Interviewer: The target is the mycobacterial cell wall synthesis protein Wag31: MGDGELTAEDLRNVTFEKPPWGKRGYDEKSVQDFVALAARRLDGRGHLSAEDVRAVRFNKPPFGKRGFDEQQVDALLDDIAAAIADLDA

The starting binder is a nanobody, numbered sequentially along its chain: QVQLVESGGSLVQPGGSLRLSCAASGRGLRPKAMGWFRQAPGKEREFVAAISFSGGSTNYADSAKGRFTLSRDNTKNTVYLQMNSLKPDDTAVYYCAANVVPTGGGDPEDYMYWGQGTQVTVSS

Structure prediction before any mutation:
């Protein structure tokens, strides 16, 4: 396999911006927890599937918190699903 | 901030029964599978039983089959482990675990959230 692919280390280092002012994004802790689960899978541990990644839904953050930008998180989830699908191919 | 709270661990005599419960609460990702692992002193954590909330399928370790029954409250993120015919080698700390996807197998790496454990002691 020749290409640089999304790796567990990439997921451990990922950061997200806050959503646009006046908007609330995805709950930060939920996103961080799920990305950590995905990193385990990219390290060859566990059984998280691409279908599971595509199905995950995050709540809004608690009152007073802005959360992570939804578009950035959604884009990463697409990349994670593709990476896991490649592992399963 | 999903939290798993176990209860029901106790001291019982061999042949006795216990019912463990685990409630998931807090904000965040809703569990889609929950289960139980246990760890005896000096041993590795081992799978006991799990239930997928998708379809309600259950999975049991060989050591639990026929003696333990895992069930779920239909309306809550709560699971129960009914343990019958307890033996001294069932002595362990029992940990509740939850996954945010429907995978309810025996691999602890699939589980995102863990409780702090409840002690079960089977001794005469």
């Amino acid at each position: 396999m020749g290409d640089g692919e999304l790796t567990a280390e990439d997921l451990r280092n990922v950061t997200f911006e806050k959503p646009p002012w006046g908007k609330r994004g995805y709950d930060e802790k939920s996103v961080q927890d799920f990305v950590a689960l995905a990193a385990r899978r990219l390290d060859g541990r566990g059984h998280l599937s691409a279908e599971d990644v595509r199905a995950v839904r995050f709540n809004k953050p608690p009152f007073g918190k802005r959360g992570f930008d939804e578009q950035q998180v959604d884009a990463l989830l697409d990349d994670i699903a593709a990476a896991i699908a490649d592992l399963d191919a | 901030q999903v939290q798993l709270v176990e209860s029901g661990g106790s001291l019982v005599q061999p042949g006795g029964s216990l019912r463990l419960s685990c409630a998931a609460s807090g904000r965040g990702l809703r569990p889609k599978a929950m289960g139980w692992f246990r760890q005896a002193p000096g041993k590795e954590r081992e799978f006991v039983a799990a239930i997928s909330f998708s379809g309600g399928s259950t999975n049991y370790a060989d050591s639990a089959k026929g003696r333990f029954t895992l069930s779920r409250d239909n309306t809550k993120n709560t699971v129960y482990l009914q343990m019958n015919s307890l033996k001294p080698d069932d002595t362990a700390v029992y940990y509740c675990a939850a996954n945010v996807v429907p995978t309810g197998g025996g691999d602890p790496e699939d589980y995102m959230y863990w409780g702090q454990g409840t002690q079960v002691t089977v001794s005469s």

Designer: All structures and outcomes here are model-based predictions, with no experimental test behind them.

Interviewer: Does the binder attach better after Asp107→Gly, in its CDR3 loop?

Designer: No, it is predicted to attach far less well. Asp107 rests against the target's His47, and with glycine the model finds no reliable binding pose. Losing the side chain may remove that support or make the loop too flexible. The starting design remains the parent sequence, the best so far.

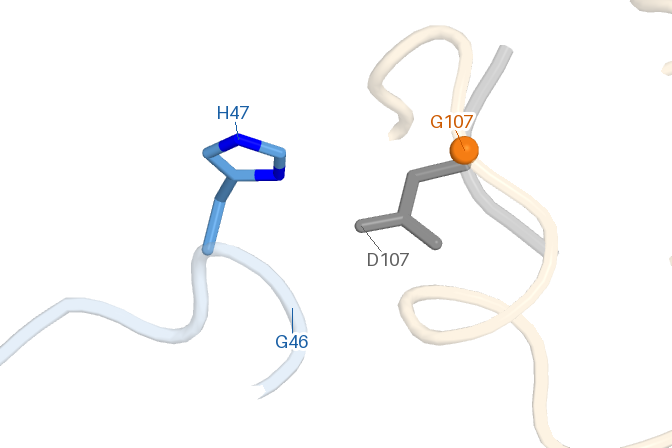
Asp107→Gly near target Gly46 and His47, with the old side chain gray, the new one orange and target residues blue. Only one of the repeated predictions is pictured each time, with dashes for its possible hydrogen bonds; the text goes by what most predictions agree on, which may be fewer bonds.

Interviewer: Claim: the CDR3 variant Asp110→Arg and the parent sequence bind about equally. True or false?

Designer: False; the variant is predicted to bind far worse. Asp110 packs against the target's Gly46 and His47, hydrogen-bonding to both the backbone and side chain of His47. Arginine leaves no trustworthy pose, probably because a long, positive hydrogen-bond donor cannot replace a compact acceptor.

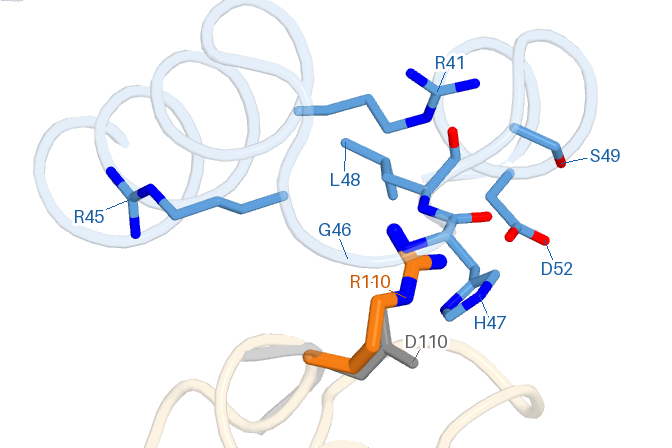
Asp110→Arg laid onto the earlier design's pose, near target Arg45, Gly46, His47 and Leu48.

Interviewer: Would you expect Tyr113→Phe, at the end of CDR3, to loosen the hold?

Designer: Yes, the predicted hold loosens. Tyr113 lies against the target's Asp33 and hydrogen-bonds to it. Phenylalanine lacks the hydroxyl and only grazes Asp33, suggesting that this bond matters. The binder's Thr103 gains contacts with target His47 and Asp52, apparently without compensating.

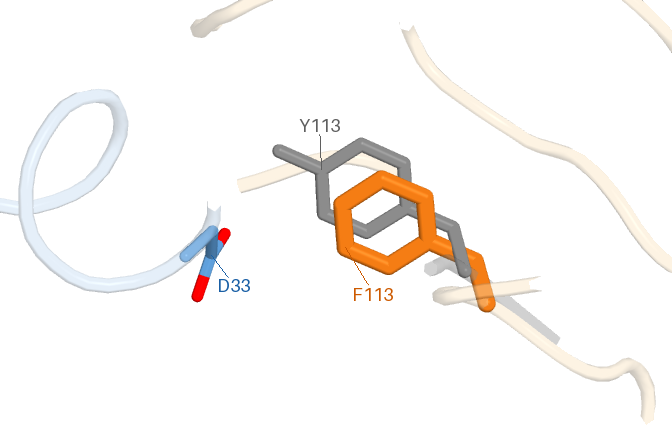
Tyr113→Phe beside target Asp33.

Interviewer: What's the verdict on Asp107→Ala?

Designer: Unfavorable, with much weaker predicted binding. Aspartate's contact with the target's His47 gives way to an uncertain pose. Alanine is less flexible than glycine yet also fails, so the carboxylate itself seems important, perhaps for shaping the loop. That one contact hardly explains so large a loss.

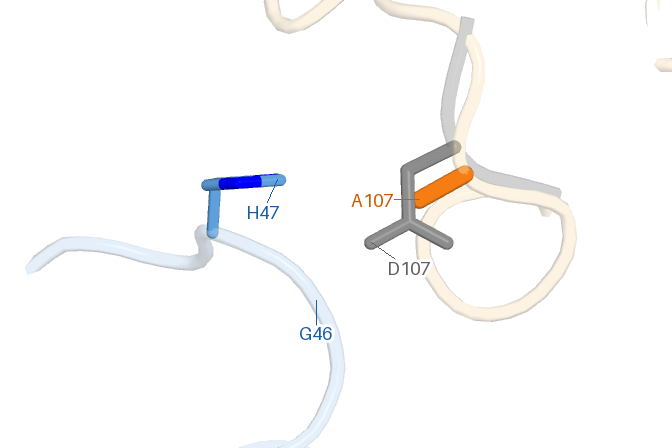
Asp107→Ala near target Gly46 and His47.

Interviewer: Does Thr103→Gly, in CDR3, improve the fit to the target?

Designer: No, predicted binding is essentially unchanged. Threonine only brushes the target's Asp52, and glycine makes no lasting contact, so there seems little to lose. The parent sequence keeps Thr103.

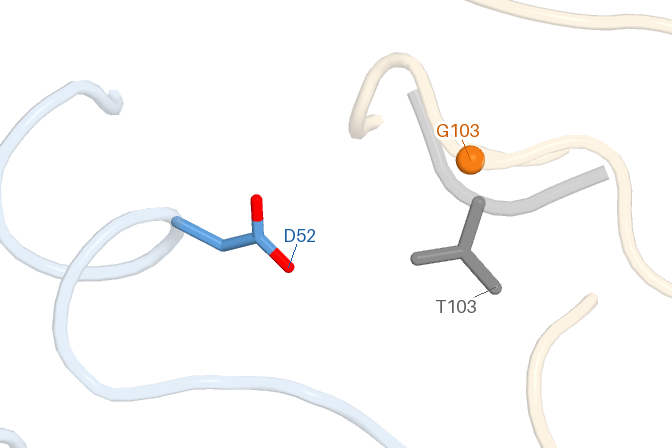
Thr103→Gly near target Asp52.

Interviewer: Does the binder attach better with Gly28→Arg in CDR1, together with Tyr113→Asn?

Designer: No, it is predicted to attach far less well. The backbone of Gly28 hydrogen-bonds to the target's Asn59, and Tyr113 holds target Asp33, but the variant has no dependable pose. Arginine may restrict the loop, and asparagine may be too short to reach Asp33. The blame cannot be divided.

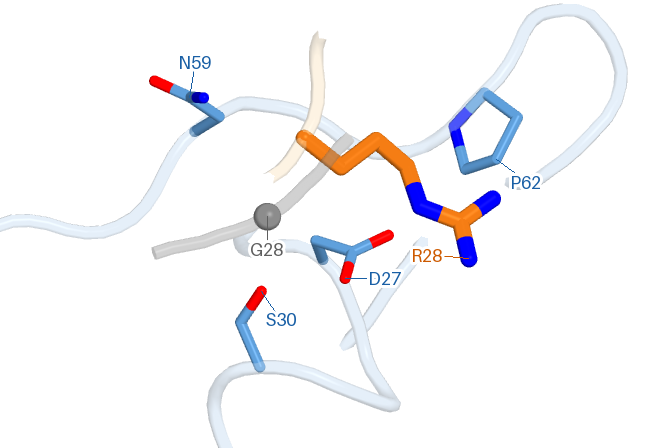
Gly28→Arg near target Asp27, Ser30, Asn59 and Pro62.

Interviewer: Claim: Leu29→Thr in CDR1, combined with Asp110→Leu, binds about as well as the parent sequence. True or false?

Designer: False; predicted binding is far worse. Leu29 nestles against the target's Ser30, Phe34 and Phe58, with a backbone hydrogen bond to Ser30, while Asp110 grips target His47. No convincing pose survives. Threonine offers less hydrophobic surface, and leucine cannot make aspartate's side-chain hydrogen bonds, so either could be responsible.

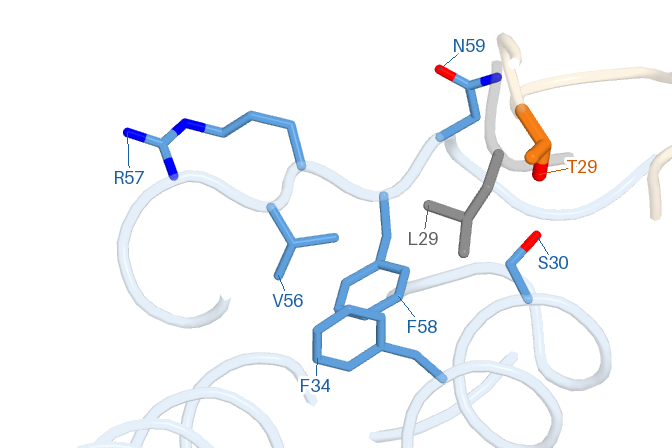
Leu29→Thr laid onto the earlier design's pose, near target Ser30, Phe34 and Phe58.

Interviewer: Would you expect Val101→Tyr with Tyr111→Trp, both in CDR3, to loosen the hold?

Designer: Yes, it loosens in the prediction. Val101 touches the target's Leu48 and Asp52; tyrosine also reaches Phe34, Leu37 and Val56. But the pose shifts. Trp111 loses the backbone hydrogen bond to target Arg40, the binder's Leu29 leaves Phe34 and Phe58, and its Val100 leaves Phe34. Binder Pro102 and Thr103 pick up target Ala55 and Asp52, respectively. The added bulk seems to trade good contacts for poorer ones, though neither change is isolated.

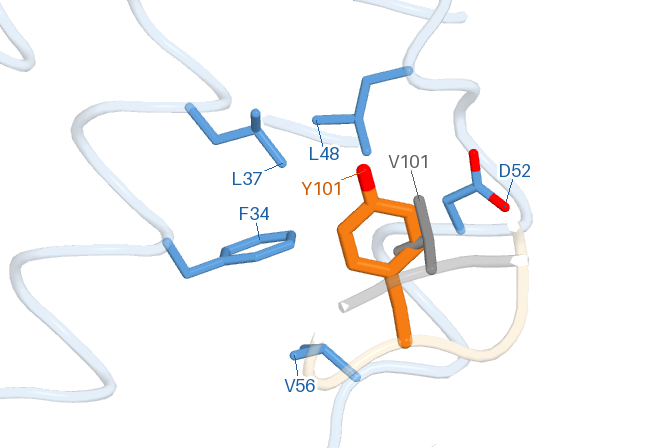
Val101→Tyr among target Phe34, Leu37, Leu48, Asp52 and Val56.

Interviewer: What's the verdict on Asn99→Ser, near the start of CDR3?

Designer: Neutral, with predicted binding about the same. Asparagine just skims the target's Leu37, and serine makes no steady contact. The amide appears dispensable, but serine is not adopted.

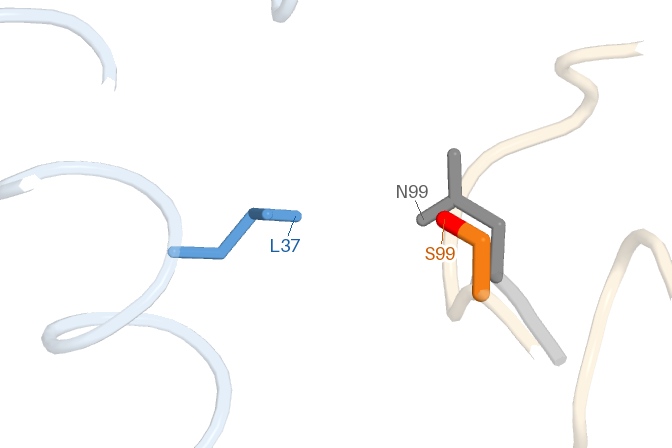
Asn99→Ser near target Leu37.

Interviewer: Does Asn99→Thr improve the fit?

Designer: Yes, predicted binding improves. Threonine, like asparagine, hardly meets the target's Leu37, so direct contact does not explain it. Nearby, the binder's Pro102 replaces Val101 against target Asp52. Threonine's branching, which serine lacks, may adjust the loop's shape. Thr99 joins the parent sequence.

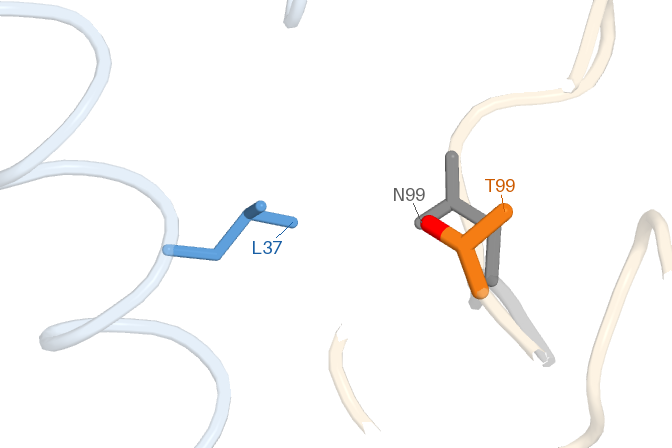
Asn99→Thr near target Leu37.

Interviewer: Does the binder attach better after Val101→Leu?

Designer: No, it is predicted to attach about as before. Leucine keeps valine's contact with the target's Leu48 and adds His47. Binder Gly28 gains a backbone hydrogen bond to target Asn59, but Pro102 comes off Asp52. These may cancel out, and valine stays.

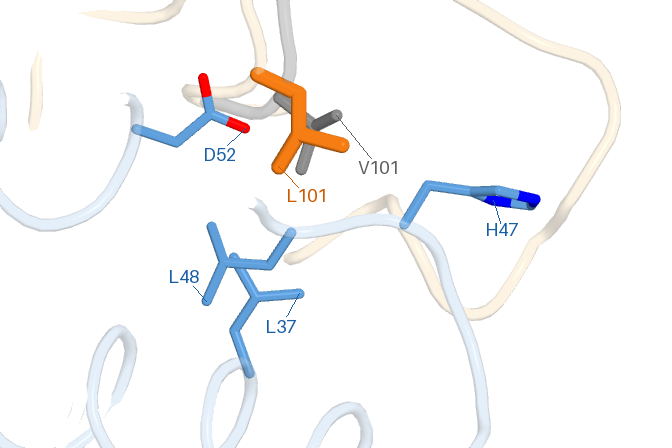
Val101→Leu among target Leu37, His47, Leu48 and Asp52.

Interviewer: Claim: the CDR3 variant Glu109→Asp and the parent sequence bind about equally. True or false?

Designer: False; the variant is predicted to bind better. Glutamate forms salt bridges with the target's Arg40 and Arg45. Aspartate keeps the Arg45 bridge and the backbone hydrogen bond to Arg40, but packs against Arg40 instead of bridging to it. A shorter acid may sit more snugly, with less flexibility to lose on binding. Asp109 is carried forward.

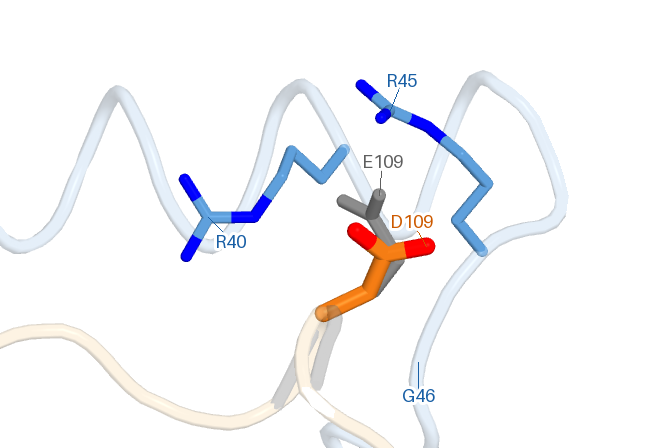
Glu109→Asp beside target Arg40, Arg45 and Gly46.

Interviewer: Would you expect Tyr111→Trp with Tyr113→Glu to loosen the hold?

Designer: Yes, the modelled hold weakens. Trp111 preserves the backbone hydrogen bond to the target's Arg40, but Glu113 replaces tyrosine's bond to target Asp33 with a neighboring like charge. Repulsion is a plausible cause, although tryptophan may contribute. New bonds from binder Gly28 to target Asn59 and from Asp109 to Arg40 do not rescue the variant.

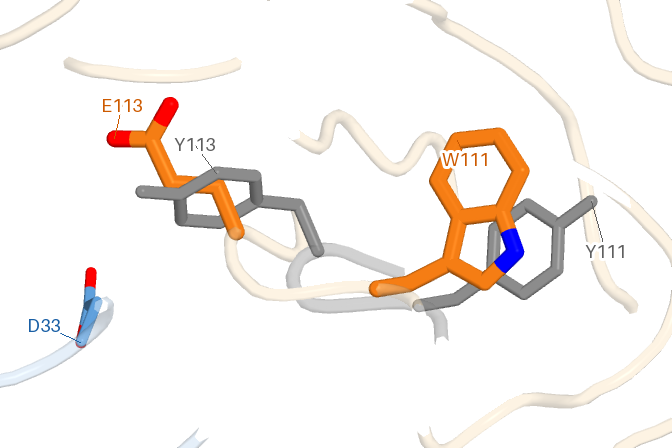
The Tyr113→Glu and Tyr111→Trp variant, with target Asp33.

Interviewer: What's the verdict on Val100→Ala, in CDR3?

Designer: Unfavorable, with weaker predicted binding. Valine leans on the target's Phe34, and alanine seems too small to keep that hydrophobic contact. Binder Pro102 also leaves target Asp52. Hydrogen bonds appear from the binder's Leu29 and Asp107 to target Ser30 and His47, respectively, but apparently fall short of making up the loss.

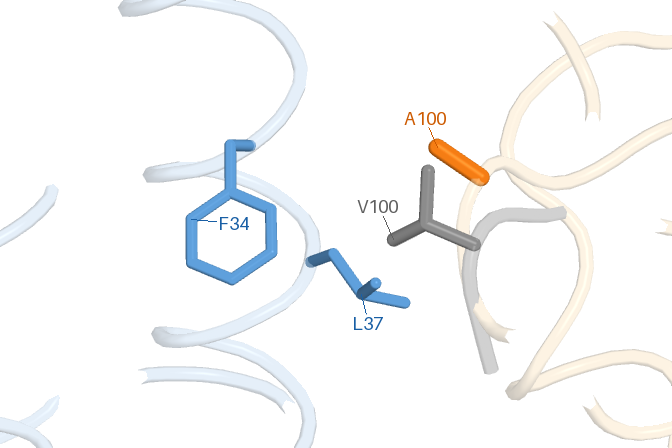
Val100→Ala near target Phe34 and Leu37.

Interviewer: Does Val101→Leu improve the fit now that the parent sequence carries Asp109?

Designer: No, predicted binding again stays about level. Valine here touches the target's Leu37 and Leu48. Leucine swaps Leu37 for His47, and binder Pro102 again loses target Asp52. This looks like an even exchange, and the parent sequence stands.

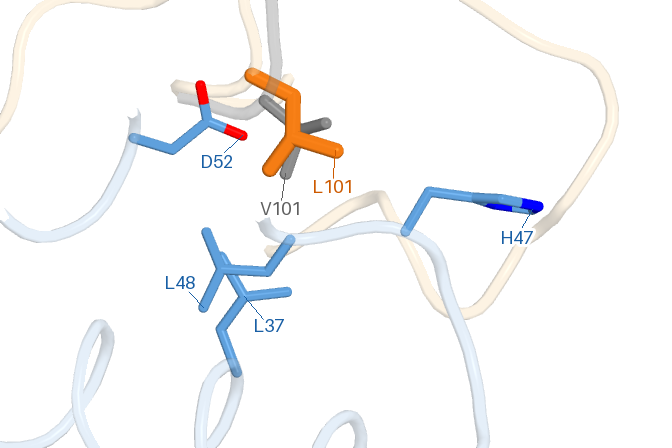
Val101→Leu in the Asp109 binder, among target Leu37, His47, Leu48 and Asp52.

Interviewer: Does the binder attach better with Asp109→Ile and Tyr111→Trp?

Designer: No, it is predicted to attach far less well. Isoleucine keeps the packing against the target's Arg40 and Arg45 and the backbone bond to Arg40, but cannot form the Arg45 salt bridge. Trp111 meanwhile loses its own backbone bond to Arg40. This positive patch probably needs an acid, though the two effects cannot be separated.

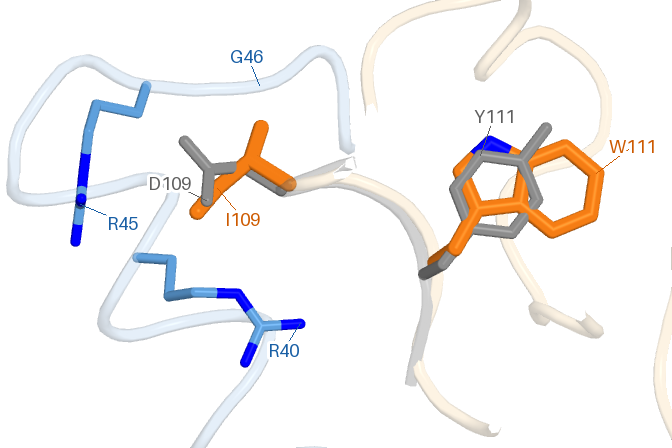
The Asp109→Ile and Tyr111→Trp variant, with target Arg40, Arg45 and Gly46.

Interviewer: Claim: Tyr113→Lys and the parent sequence bind about equally. True or false?

Designer: False; the variant is predicted to bind worse. Lysine replaces tyrosine's hydrogen bond and packing with a salt bridge to the target's Asp33, but also approaches the positive target Lys29. Binder Leu29 gains contact with target Val56, to no net benefit. With opposite charges so close together on the target, a neutral hydrogen-bond donor seems the better partner.

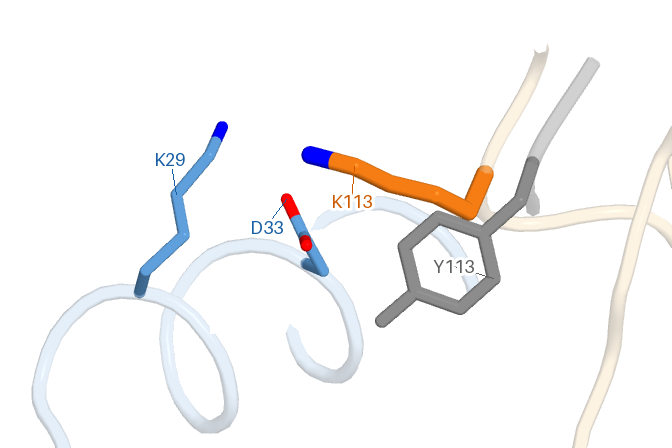
Tyr113→Lys near target Lys29 and Asp33.

Interviewer: Would you expect Val101→Leu with its CDR3 neighbor Pro102→Leu to loosen the hold?

Designer: No, the predicted hold tightens. Position 101 keeps the target's Leu48 and trades Leu37 for Asp52. Where proline only rested on Asp52, Leu102 packs against target Glu51 and Ala55 and makes a backbone hydrogen bond to Asp52, plausibly through the amide hydrogen that proline lacks. Binder Lys32 also bonds to the backbone of Ala55. Since Val101→Leu alone is neutral, Leu102 probably drives the gain, perhaps with its neighbor's help. Both enter the parent sequence.

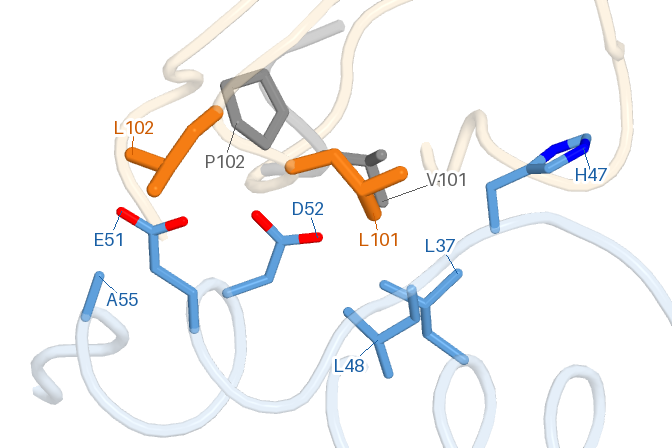
Val101→Leu and Pro102→Leu near target Leu48, Glu51, Asp52 and Ala55.

Interviewer: What's the verdict on Asp110→Leu by itself?

Designer: Unfavorable, with far weaker predicted binding. Aspartate's fit against the target's Gly46 and His47 is lost, and the model settles on no credible pose. Leucine is similar in size but its side chain cannot hydrogen-bond. Together with the arginine result, that suggests this site needs a short acceptor. Asp110 stays.

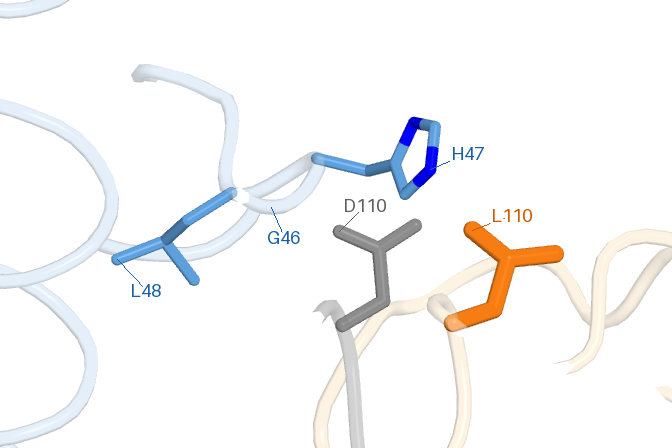
Asp110→Leu near target Gly46, His47 and Leu48.

Interviewer: Which design comes out best overall?

Designer: The one carrying Asn99→Thr, Val101→Leu, Pro102→Leu and Glu109→Asp. It is predicted to bind far better than the starting design, with a confidently modelled interface.

Its sequence is: QVQLVESGGSLVQPGGSLRLSCAASGRGLRPKAMGWFRQAPGKEREFVAAISFSGGSTNYADSAKGRFTLSRDNTKNTVYLQMNSLKPDDTAVYYCAATVLLTGGGDPDDYMYWGQGTQVTVSS

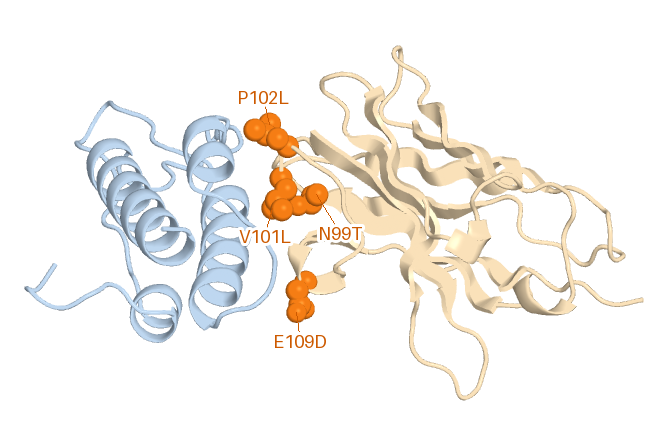
The final complex, with the target pale blue, the binder pale orange and side chains that differ from the start as orange spheres.

Interviewer: What does this target want from a binder?

Designer: The predictions favor short acids in CDR3: Asp107 and Asp110 against the target's His47, and Asp109 against its Arg40 and Arg45, with the backbone of binder Tyr111 also bonding to Arg40. They favor tyrosine at binder position 113, offering both a ring and a hydroxyl to target Asp33.

Medium-sized hydrophobic side chains carry much of the rest. The binder's Leu29 meets target Phe58, Val100 meets Phe34, and valine or leucine at 101 meets Leu48. Binder Met112, never varied, covers target Asp33 and Leu37. Leucine at 102, alongside Leu101, adds packing and a backbone bond to the target helix around Asp52. Threonine is preferred at 99, probably for loop shape, while 103 tolerates losing its side chain.

The predictions argue against removing those acids, shrinking Val100, or giving position 113 either charge or no hydroxyl. Tyr101 and Trp111 also warrant caution, although they appear only in combined changes.